# Side-chain replacements in an antibody Fv against a Leptolyngbya TPR protein

The target is a TPR repeat-containing protein from Leptolyngbya, or possibly one domain of it.

Target sequence: MNRLEQGCECCQQGEFLTAIAHFDQAIQADPTCATAWNYRGNALSGLKRYAEALRDYDQAVFLKPDYHAAWFNRGAMLTEMAAYGNAIASYDRAIQHKPDPVYLHARASIGIKQQLIFT

Starting Fv, with VH and VL each numbered sequentially: VH: QVQLQESGPGLVAPSQSLSITCTVSGFSLTSYDVNWVRQPPGKGLEWLGMIWFNGNTYYNSALKSRLSISKDNSKSQVFLKMNSLHTDDTARYYCARTQIDLIDYWGQGTTLTVSS VL: DIVLTQSPASLSASVGETVTITCRASGNIGVELAWYQQKQGKSPQLLVYYAKFLADGVPSRFSGSGSGTQYSLKINSLQPDDFGSYYCQHNGYYTYTFGGGTKLEIK

This is the structural model for those sequences.
Amino acid sequence: MNRLEQGCECCQQGEFLTAIAHFDQAIQADPTCATAWNYRGNALSGLKRYAEALRDYDQAVFLKPDYHAAWFNRGAMLTEMAAYGNAIASYDRAIQHKPDPVYLHARASIGIKQQLIFT
Amino acid sequence: QVQLQESGPGLVAPSQSLSITCTVSGFSLTSYDVNWVRQPPGKGLEWLGMIWFNGNTYYNSALKSRLSISKDNSKSQVFLKMNSLHTDDTARYYCARTQIDLIDYWGQGTTLTVSS
Amino acid sequence: DIVLTQSPASLSASVGETVTITCRASGNIGVELAWYQQKQGKSPQLLVYYAKFLADGVPSRFSGSGSGTQYSLKINSLQPDDFGSYYCQHNGYYTYTFGGGTKLEIK
Repeated sequence: MNRLEQGCECCQQGEFLTAIAHFDQAIQADPTCATAWNYRGNALSGLKRYAEALRDYDQAVFLKPDYHAAWFNRGAMLTEMAAYGNAIASYDRAIQHKPDPVYLHARASIGIKQQLIFT
Repeated sequence: QVQLQESGPGLVAPSQSLSITCTVSGFSLTSYDVNWVRQPPGKGLEWLGMIWFNGNTYYNSALKSRLSISKDNSKSQVFLKMNSLHTDDTARYYCARTQIDLIDYWGQGTTLTVSS
Repeated sequence: DIVLTQSPASLSASVGETVTITCRASGNIGVELAWYQQKQGKSPQLLVYYAKFLADGVPSRFSGSGSGTQYSLKINSLQPDDFGSYYCQHNGYYTYTFGGGTKLEIK
């Protein structure tokens, strides 16, 4: 099982610090691997380390601008932060590269959350 | 290294049109958005509009009827056009890059004076 | 259309003092507020994003806080390089808005 697979398994178990250690090694071995940056972003978001997670997601989409999954994950984290305008913008970029029903549903749900949570 | 540089006419008469060019280097216009922001002498910043990586444009609603933003990705150039100039349009005009949702790099700006 | 109101419009302070600048939004914008510094004759530079995160290279004597409609930028132990203008900015829904600015001058 490679370092990315080990980190993802740790994330699924909620072991985010261990997952980050695996993704750190993957990034050190190949800093141009957009997948590794996106996965470390996910683990950091799981720990609510949002500033670091943003930098990792941004690096992932810098390396691979059409990485719709990283755009979606960024939007999901921003939704958790209640940064709804920027979450919609991230989801729209994901949808532009792949009009996935999951992405469309997440985007639509933001309008409901904005009205219910902040009113 | 990321750079943005504005160039424009410097002086324009009222009722005429403004054209300013932003030339970028160190990044692709197909991957980043570019904003236009102005600052009248001694006053604050005013956002004018932006053009997204995919060519979509968004404008300050108060100025929308007078503004047009376009780009040429192959020449790494973004264009601002503003019609029906007034003396109140006298300002320093900046182009600025947005990485996703944050303005991270600004040009040095170019001054426009609208005077008869 | 969100309007951002900054206060004070200008402020005089001495090196070593602590100052606070405020920004009020006309509607709930959550944490979607940034702060920019503009030194005399220079382009603006990002200081704070998402209300509280410091941009790279910004000294820890700067701090941002707030959510909803009320936001603050605090500068502890003012240095000579901190004098200039400060702007809050909202980025949301494909449009951006700046506050009117706060000019921080040496006393």

All structures and changes in binding described here are predicted by computation, and none is measured.

## Trial 1: VH L102A

Introducing VH L102A into the binder raises its predicted affinity for the target. Neither leucine nor alanine at this CDR-H3 position makes a lasting contact with the target, but nearby VH I100 rearranges. It gives up nonpolar contacts with target D58, W71 and R74, settles against target L54, and forms a hydrogen bond from its backbone to target D58. VH W52 also comes to rest against target R93.

The smaller side chain may let the loop seat itself more favorably. The replacement is carried forward.

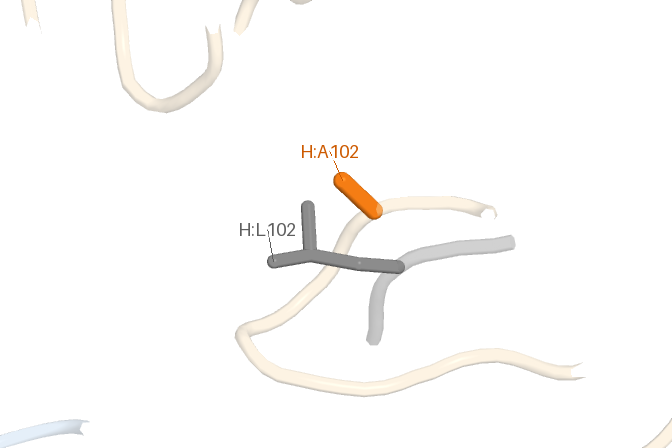
VH L102A, with the old side chain in gray and the new one in orange; target residues, blue in these close-ups, are too distant to appear here. The close-ups each come from a single predicted structure, whose polar contacts are dashed; the text counts only contacts that most of the models share.

## Trial 2: VL E32N + Y93N

Variant VL E32N + Y93N is predicted to be strongly affinity-lowering, and its complex cannot be modelled with confidence. In the best design so far, VL E32 of CDR-L1 lies against target A83 and G85 and hydrogen-bonds to the backbone of target G85 and N86, as well as to the N86 side chain. VL Y93 of CDR-L3 covers target G85 and I88.

Both residues thus meet the start of one target helix, where exposed backbone amides generally welcome a carboxylate. Asparagine lacks the glutamate's reach and charge and the tyrosine's broad face, so either replacement could be costly. Neither is kept.

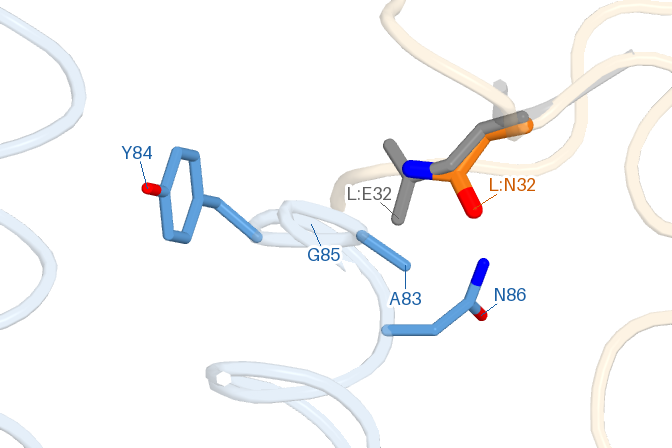
VL E32N, laid onto the earlier design's pose, with target A83, Y84, G85 and N86.

## Trial 3: VH N54M + VL Y49I

With VH N54M + VL Y49I, the predicted affinity of the binder for the target falls steeply. VH N54 in CDR-H2 ordinarily hydrogen-bonds to target Q96, a pairing of amides that methionine cannot reproduce. The framework residue VL Y49 only brushes target A51, L54 and R55.

No reliable structure emerges for the variant. Losing the hydrogen bond is a plausible cause, but its effect cannot be separated from that of removing the aromatic ring. The pair is discarded.

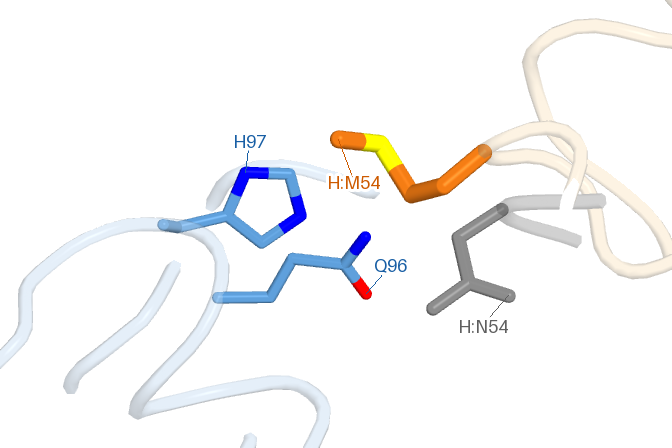
VH N54M with target Q96 and H97.

## Trial 4: VL G30N + V31I

With VL G30N + V31I, the modelled association of this binder with the target seems to improve. VL G30 has no stable contact, whereas asparagine there reaches lightly toward target A82 through G85 and Q114. Next door in CDR-L1, a glancing approach by VL V31 to target M81 and A83 becomes a firmer contact between isoleucine and target M81. VL F53 also closes against that methionine.

Slightly larger side chains appear to fill space along this edge, although the share of each is unknown. Both are carried forward.

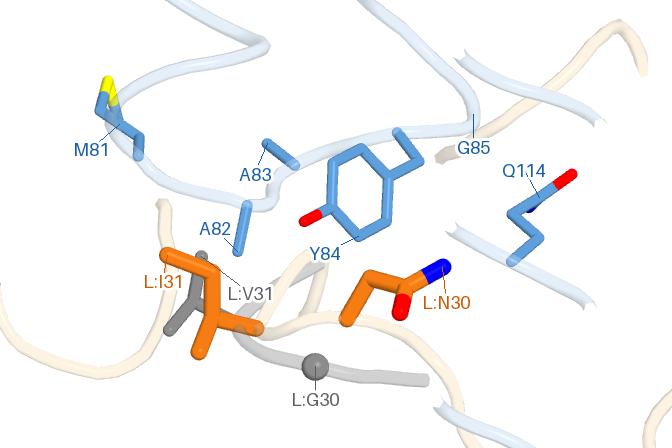
VL G30N + V31I with target M81, A82, A83, Y84, G85 and Q114.

## Trial 5: VH D33N

Introducing VH D33N into the binder sharply lowers its predicted affinity for the target. The CDR-H1 aspartate forms a salt bridge with target R93. Asparagine retains only a neutral hydrogen bond to that arginine, and the bond between VH N54 and target Q96 disappears.

Aspartate and asparagine are almost the same size, and this replacement is made alone. The comparison therefore points to the negative charge as what matters opposite target R93. The aspartate stays.

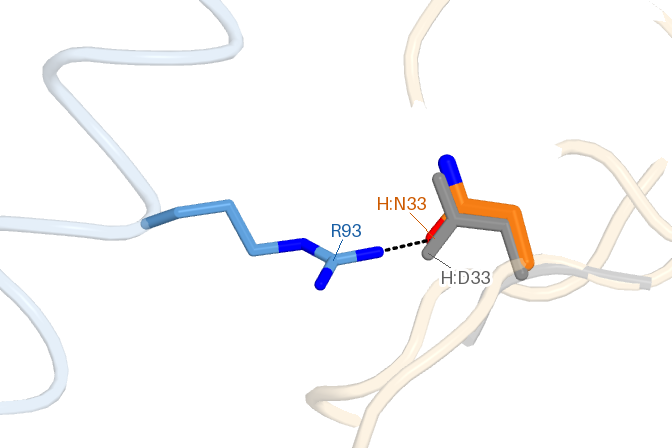
VH D33N with target R93, the old binder being laid onto the new pose.

## Trial 6: VL Y94M

Variant VL Y94M is predicted to be roughly affinity-preserving. The CDR-L3 tyrosine rests on target A89 and hydrogen-bonds to target D92, while methionine makes no persistent contact. VL I31 also slips away from target M81.

These contacts evidently contribute little overall, perhaps because water can satisfy an exposed aspartate about as well as a tyrosine hydroxyl can. The best design so far is unchanged.

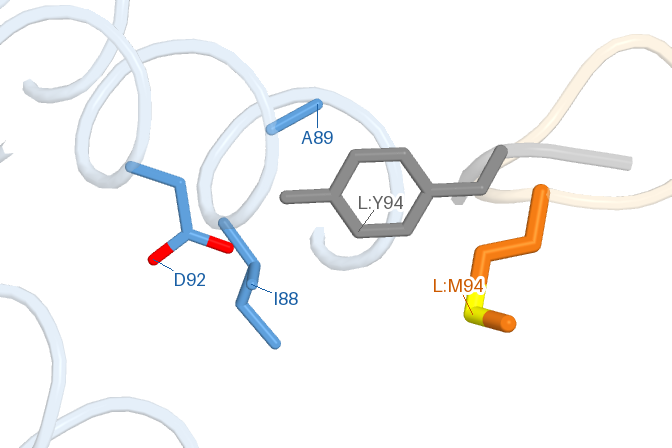
VL Y94M with target I88, A89 and D92.

## Trial 7: VH T98I + D104L

With VH T98I + D104L, the computed affinity of the binder for the target rises. These positions lie at the two ends of CDR-H3, and neither engages the target steadily before or after. Elsewhere, VH S31 gains a contact with target P65 and VH F53 with target Q96, while VL I31 loses its hold on target M81.

Direct contacts do not explain the gain. Hydrophobic side chains at the base of the loop might alter its shape or support. Both replacements are carried forward.

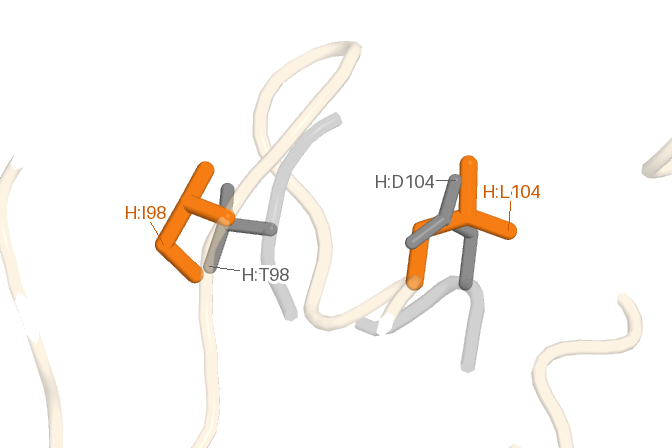
VH T98I + D104L, with no target residue near enough to be drawn.

## Trial 8: VH F53L + VL Y49F

With VH F53L + VL Y49F, the predicted association of this binder with the target seems to hold. In CDR-H2, the ring of VH F53 lies against target R93 and Q96, which leucine only grazes. At VL position 49, phenylalanine gives up the tyrosine's hydrogen bond to target R55 but extends its nonpolar contact from target L54 to A51 and R55. That arginine finds new partners in the backbone of VL L54 and the carboxylate of VL D56.

A loss on VH may offset a gain on VL, or both may be minor. The pair is not adopted.

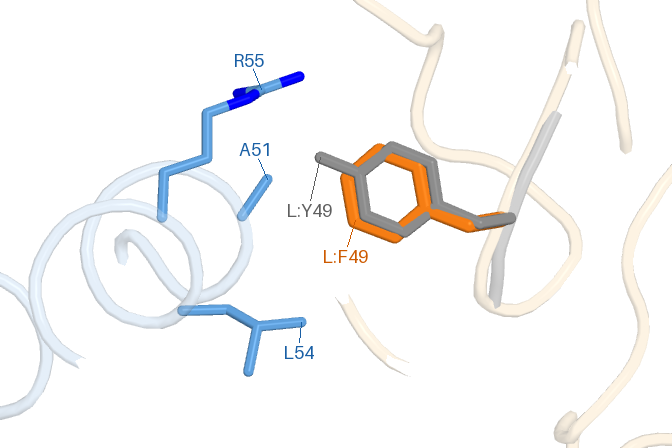
VL Y49F with target A51, L54 and R55.

## Trial 9: VL Y49I + G92S

Introducing VL Y49I + G92S into the binder lowers its predicted affinity for the target. Isoleucine loses the hydrogen bond that VL Y49 makes to target R55 and only skims target L54. In CDR-L3, the faint contact of VL G92 with target N86 vanishes with serine.

Both variants containing VL Y49I fare poorly, whereas the one with phenylalanine holds level. This suggests that the ring matters more than the hydroxyl, although each variant carries another replacement. Neither change is retained.

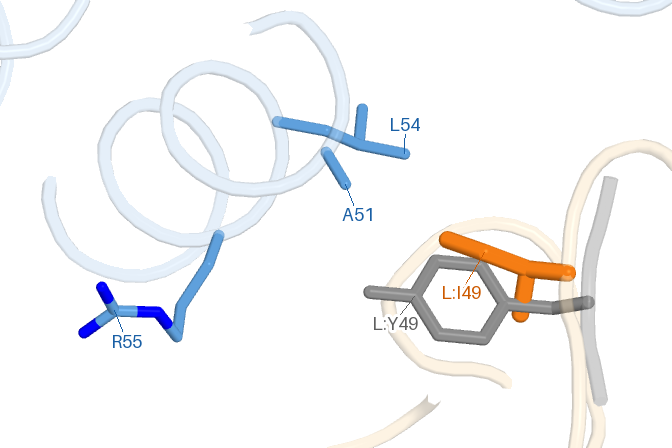
VL Y49I with target A51, L54 and R55.

## Trial 10: VL E32R + D56E

Variant VL E32R + D56E is predicted to be severely affinity-lowering and yields no trustworthy model of the complex. VL D56 has only a marginal contact with target R55, and glutamate preserves its charge. At VL position 32, by contrast, arginine puts a long, positive hydrogen-bond donor where glutamate accepts bonds from the backbone of target G85 and N86.

The charge reversal is the likelier cause, in keeping with the outcome of the variant containing VL E32N. Both replacements are dropped.

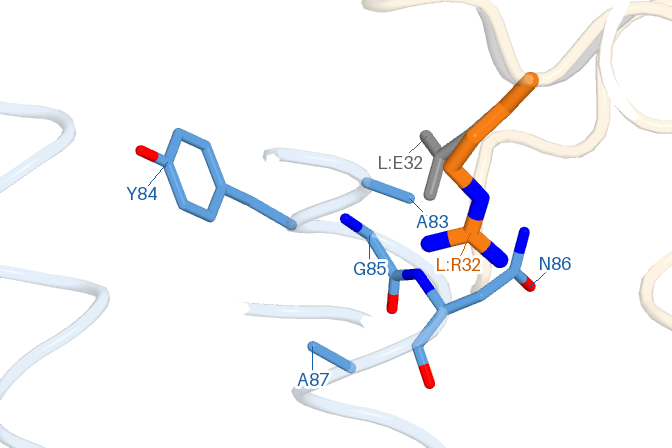
VL E32R, laid onto the earlier design's pose, with target A83, Y84, G85, N86 and A87.

## Trial 11: VH D101T + VL N91T

With VH D101T + VL N91T, the predicted affinity of the binder for the target falls markedly. VH D101 in CDR-H3 forms a salt bridge with target R74 and sits against target N86, and threonine scarcely reaches either. In CDR-L3, VL position 91 bonds to target N86 through its backbone, and that bond survives.

The missing salt bridge is the most evident explanation, though an effect of the VL replacement cannot be excluded. The best design so far stands.

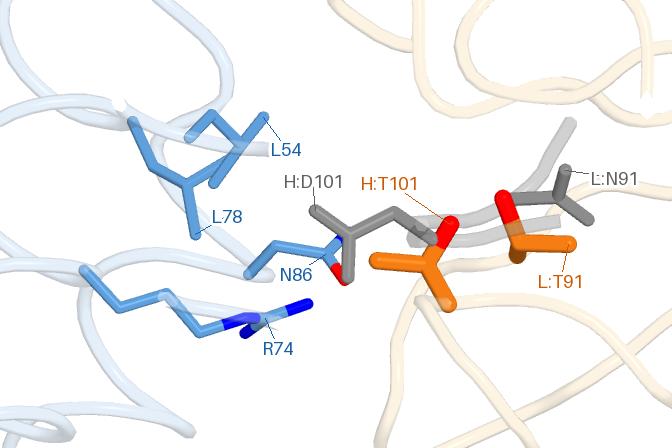
VH D101T + VL N91T with target L54, R74, L78 and N86.

## Trial 12: VH F53Y + VL K52S

With VH F53Y + VL K52S, the modelled association of this binder with the target seems to improve. Tyrosine keeps the phenylalanine's contact with target R93, trades target Q96 for P65 and W71, and adds a hydrogen bond to target H97. VH S31 moves from target P65 to F62, bonding to its backbone, and VH W52 meets target R93. On the other side, the bonds from VL E32 to the side chain of target N86 and from VL Y49 to target R55 are lost.

VL position 52 in CDR-L2 stays clear of the target with either residue. The tyrosine is thus the more apparent source of the gain, though it is not tested alone. Both replacements are carried forward.

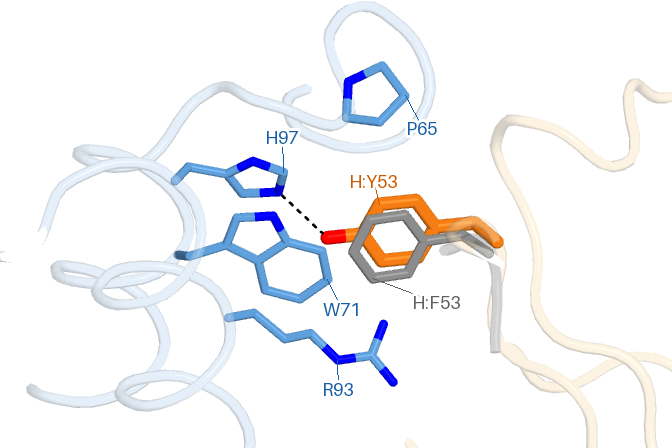
VH F53Y with target P65, W71, R93 and H97, the old binder being laid onto the new pose.

## Trial 13: VL Y50S + G92D

Introducing VL Y50S + G92D into the binder greatly lowers its predicted affinity for the target. VL Y50 in CDR-L2 spans a largely hydrophobic patch of target L54, L78, M81 and A83, and also touches and hydrogen-bonds to target N86. Serine maintains none of this. At VL position 92, aspartate merely exchanges a faint contact with target N86 for one with target G85.

The whole binder shifts. VL N30 and I31 gain contacts with target A82 and M81, respectively, while VH S31 and Y32 leave target F62. The large ring probably anchors the binder's orientation, although the added charge may also disturb it. The pair is set aside.

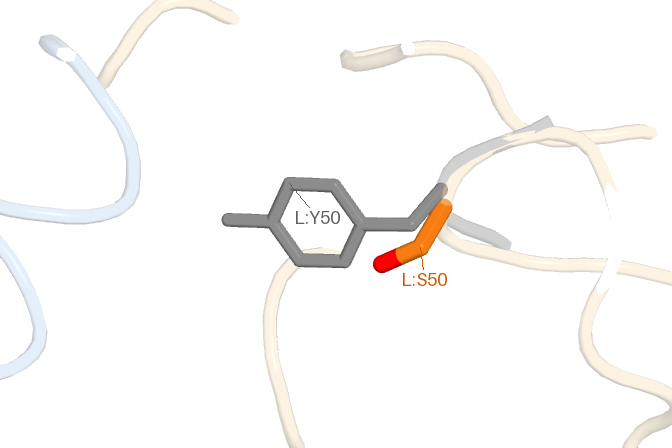
VL Y50S, with the old binder laid onto the new pose and no target residue near enough to be drawn.

## Trial 14: VH D101E + VL Y93N

Variant VH D101E + VL Y93N is predicted to be affinity-lowering. Glutamate preserves both the salt bridge to target R74 and the contact with target N86. Asparagine at VL position 93, however, loses the tyrosine's close fit over target G85 and I88 and its backbone bond to target N86. New contacts from VL I31, E32 and Y49 to target M81, Y84 and R55, respectively, do not compensate.

The lost aromatic surface is the likelier cause, though the longer glutamate may carry its own cost. The decline is milder than in trial 2, which also contains VL Y93N, further suggesting that VL E32 matters. Neither replacement is kept.

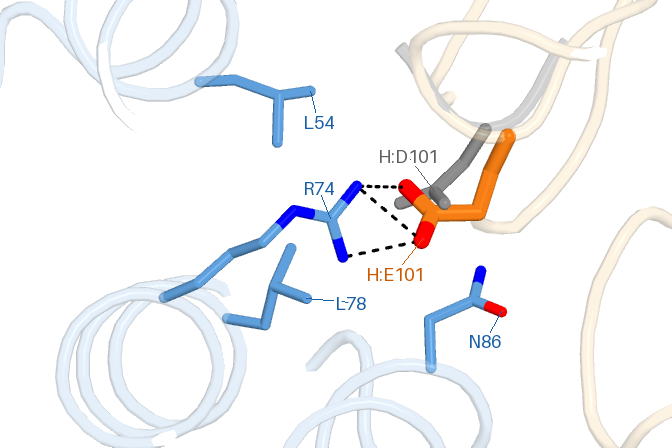
VH D101E with target L54, R74, L78 and N86.

## The resulting design

The best design overall comes from trial 12 and carries VH F53Y + T98I + L102A + D104L and VL G30N + V31I + K52S. Its interface is modelled with confidence, and its predicted binding is far stronger than that of the starting Fv.

Final sequence: VH: QVQLQESGPGLVAPSQSLSITCTVSGFSLTSYDVNWVRQPPGKGLEWLGMIWYNGNTYYNSALKSRLSISKDNSKSQVFLKMNSLHTDDTARYYCARIQIDAILYWGQGTTLTVSS VL: DIVLTQSPASLSASVGETVTITCRASGNINIELAWYQQKQGKSPQLLVYYASFLADGVPSRFSGSGSGTQYSLKINSLQPDDFGSYYCQHNGYYTYTFGGGTKLEIK

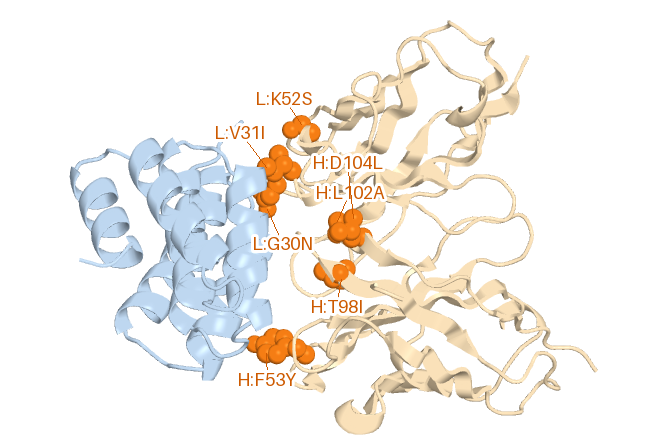
The final complex, with the target in pale blue, the binder in pale orange and the side chains that differ from the start as orange spheres.

## What this target asks of a binder

The predictions favor carboxylates at VH D33, opposite target R93; at VH D101, opposite target R74; and at VL E32, facing the backbone of target G85 and N86. The evidence is cleanest for VH D33, the only one replaced alone.

They also favor aromatic rings at VL Y50 over target L54, L78 and M81, at VL Y93 over target G85 and I88, and probably at VL position 49. Tyrosine suits VH position 53, where it can reach target H97, and the bond from VH N54 to target Q96 appears worth keeping. VL Y94 is more tolerant.

Predicted gains also accompany slightly larger side chains at VL positions 30 and 31 and, away from the target, a small residue at VH position 102 and hydrophobic ones at VH positions 98 and 104. The changes to avoid are neutralizing or reversing the key negative charges and exchanging the interface rings for small polar side chains.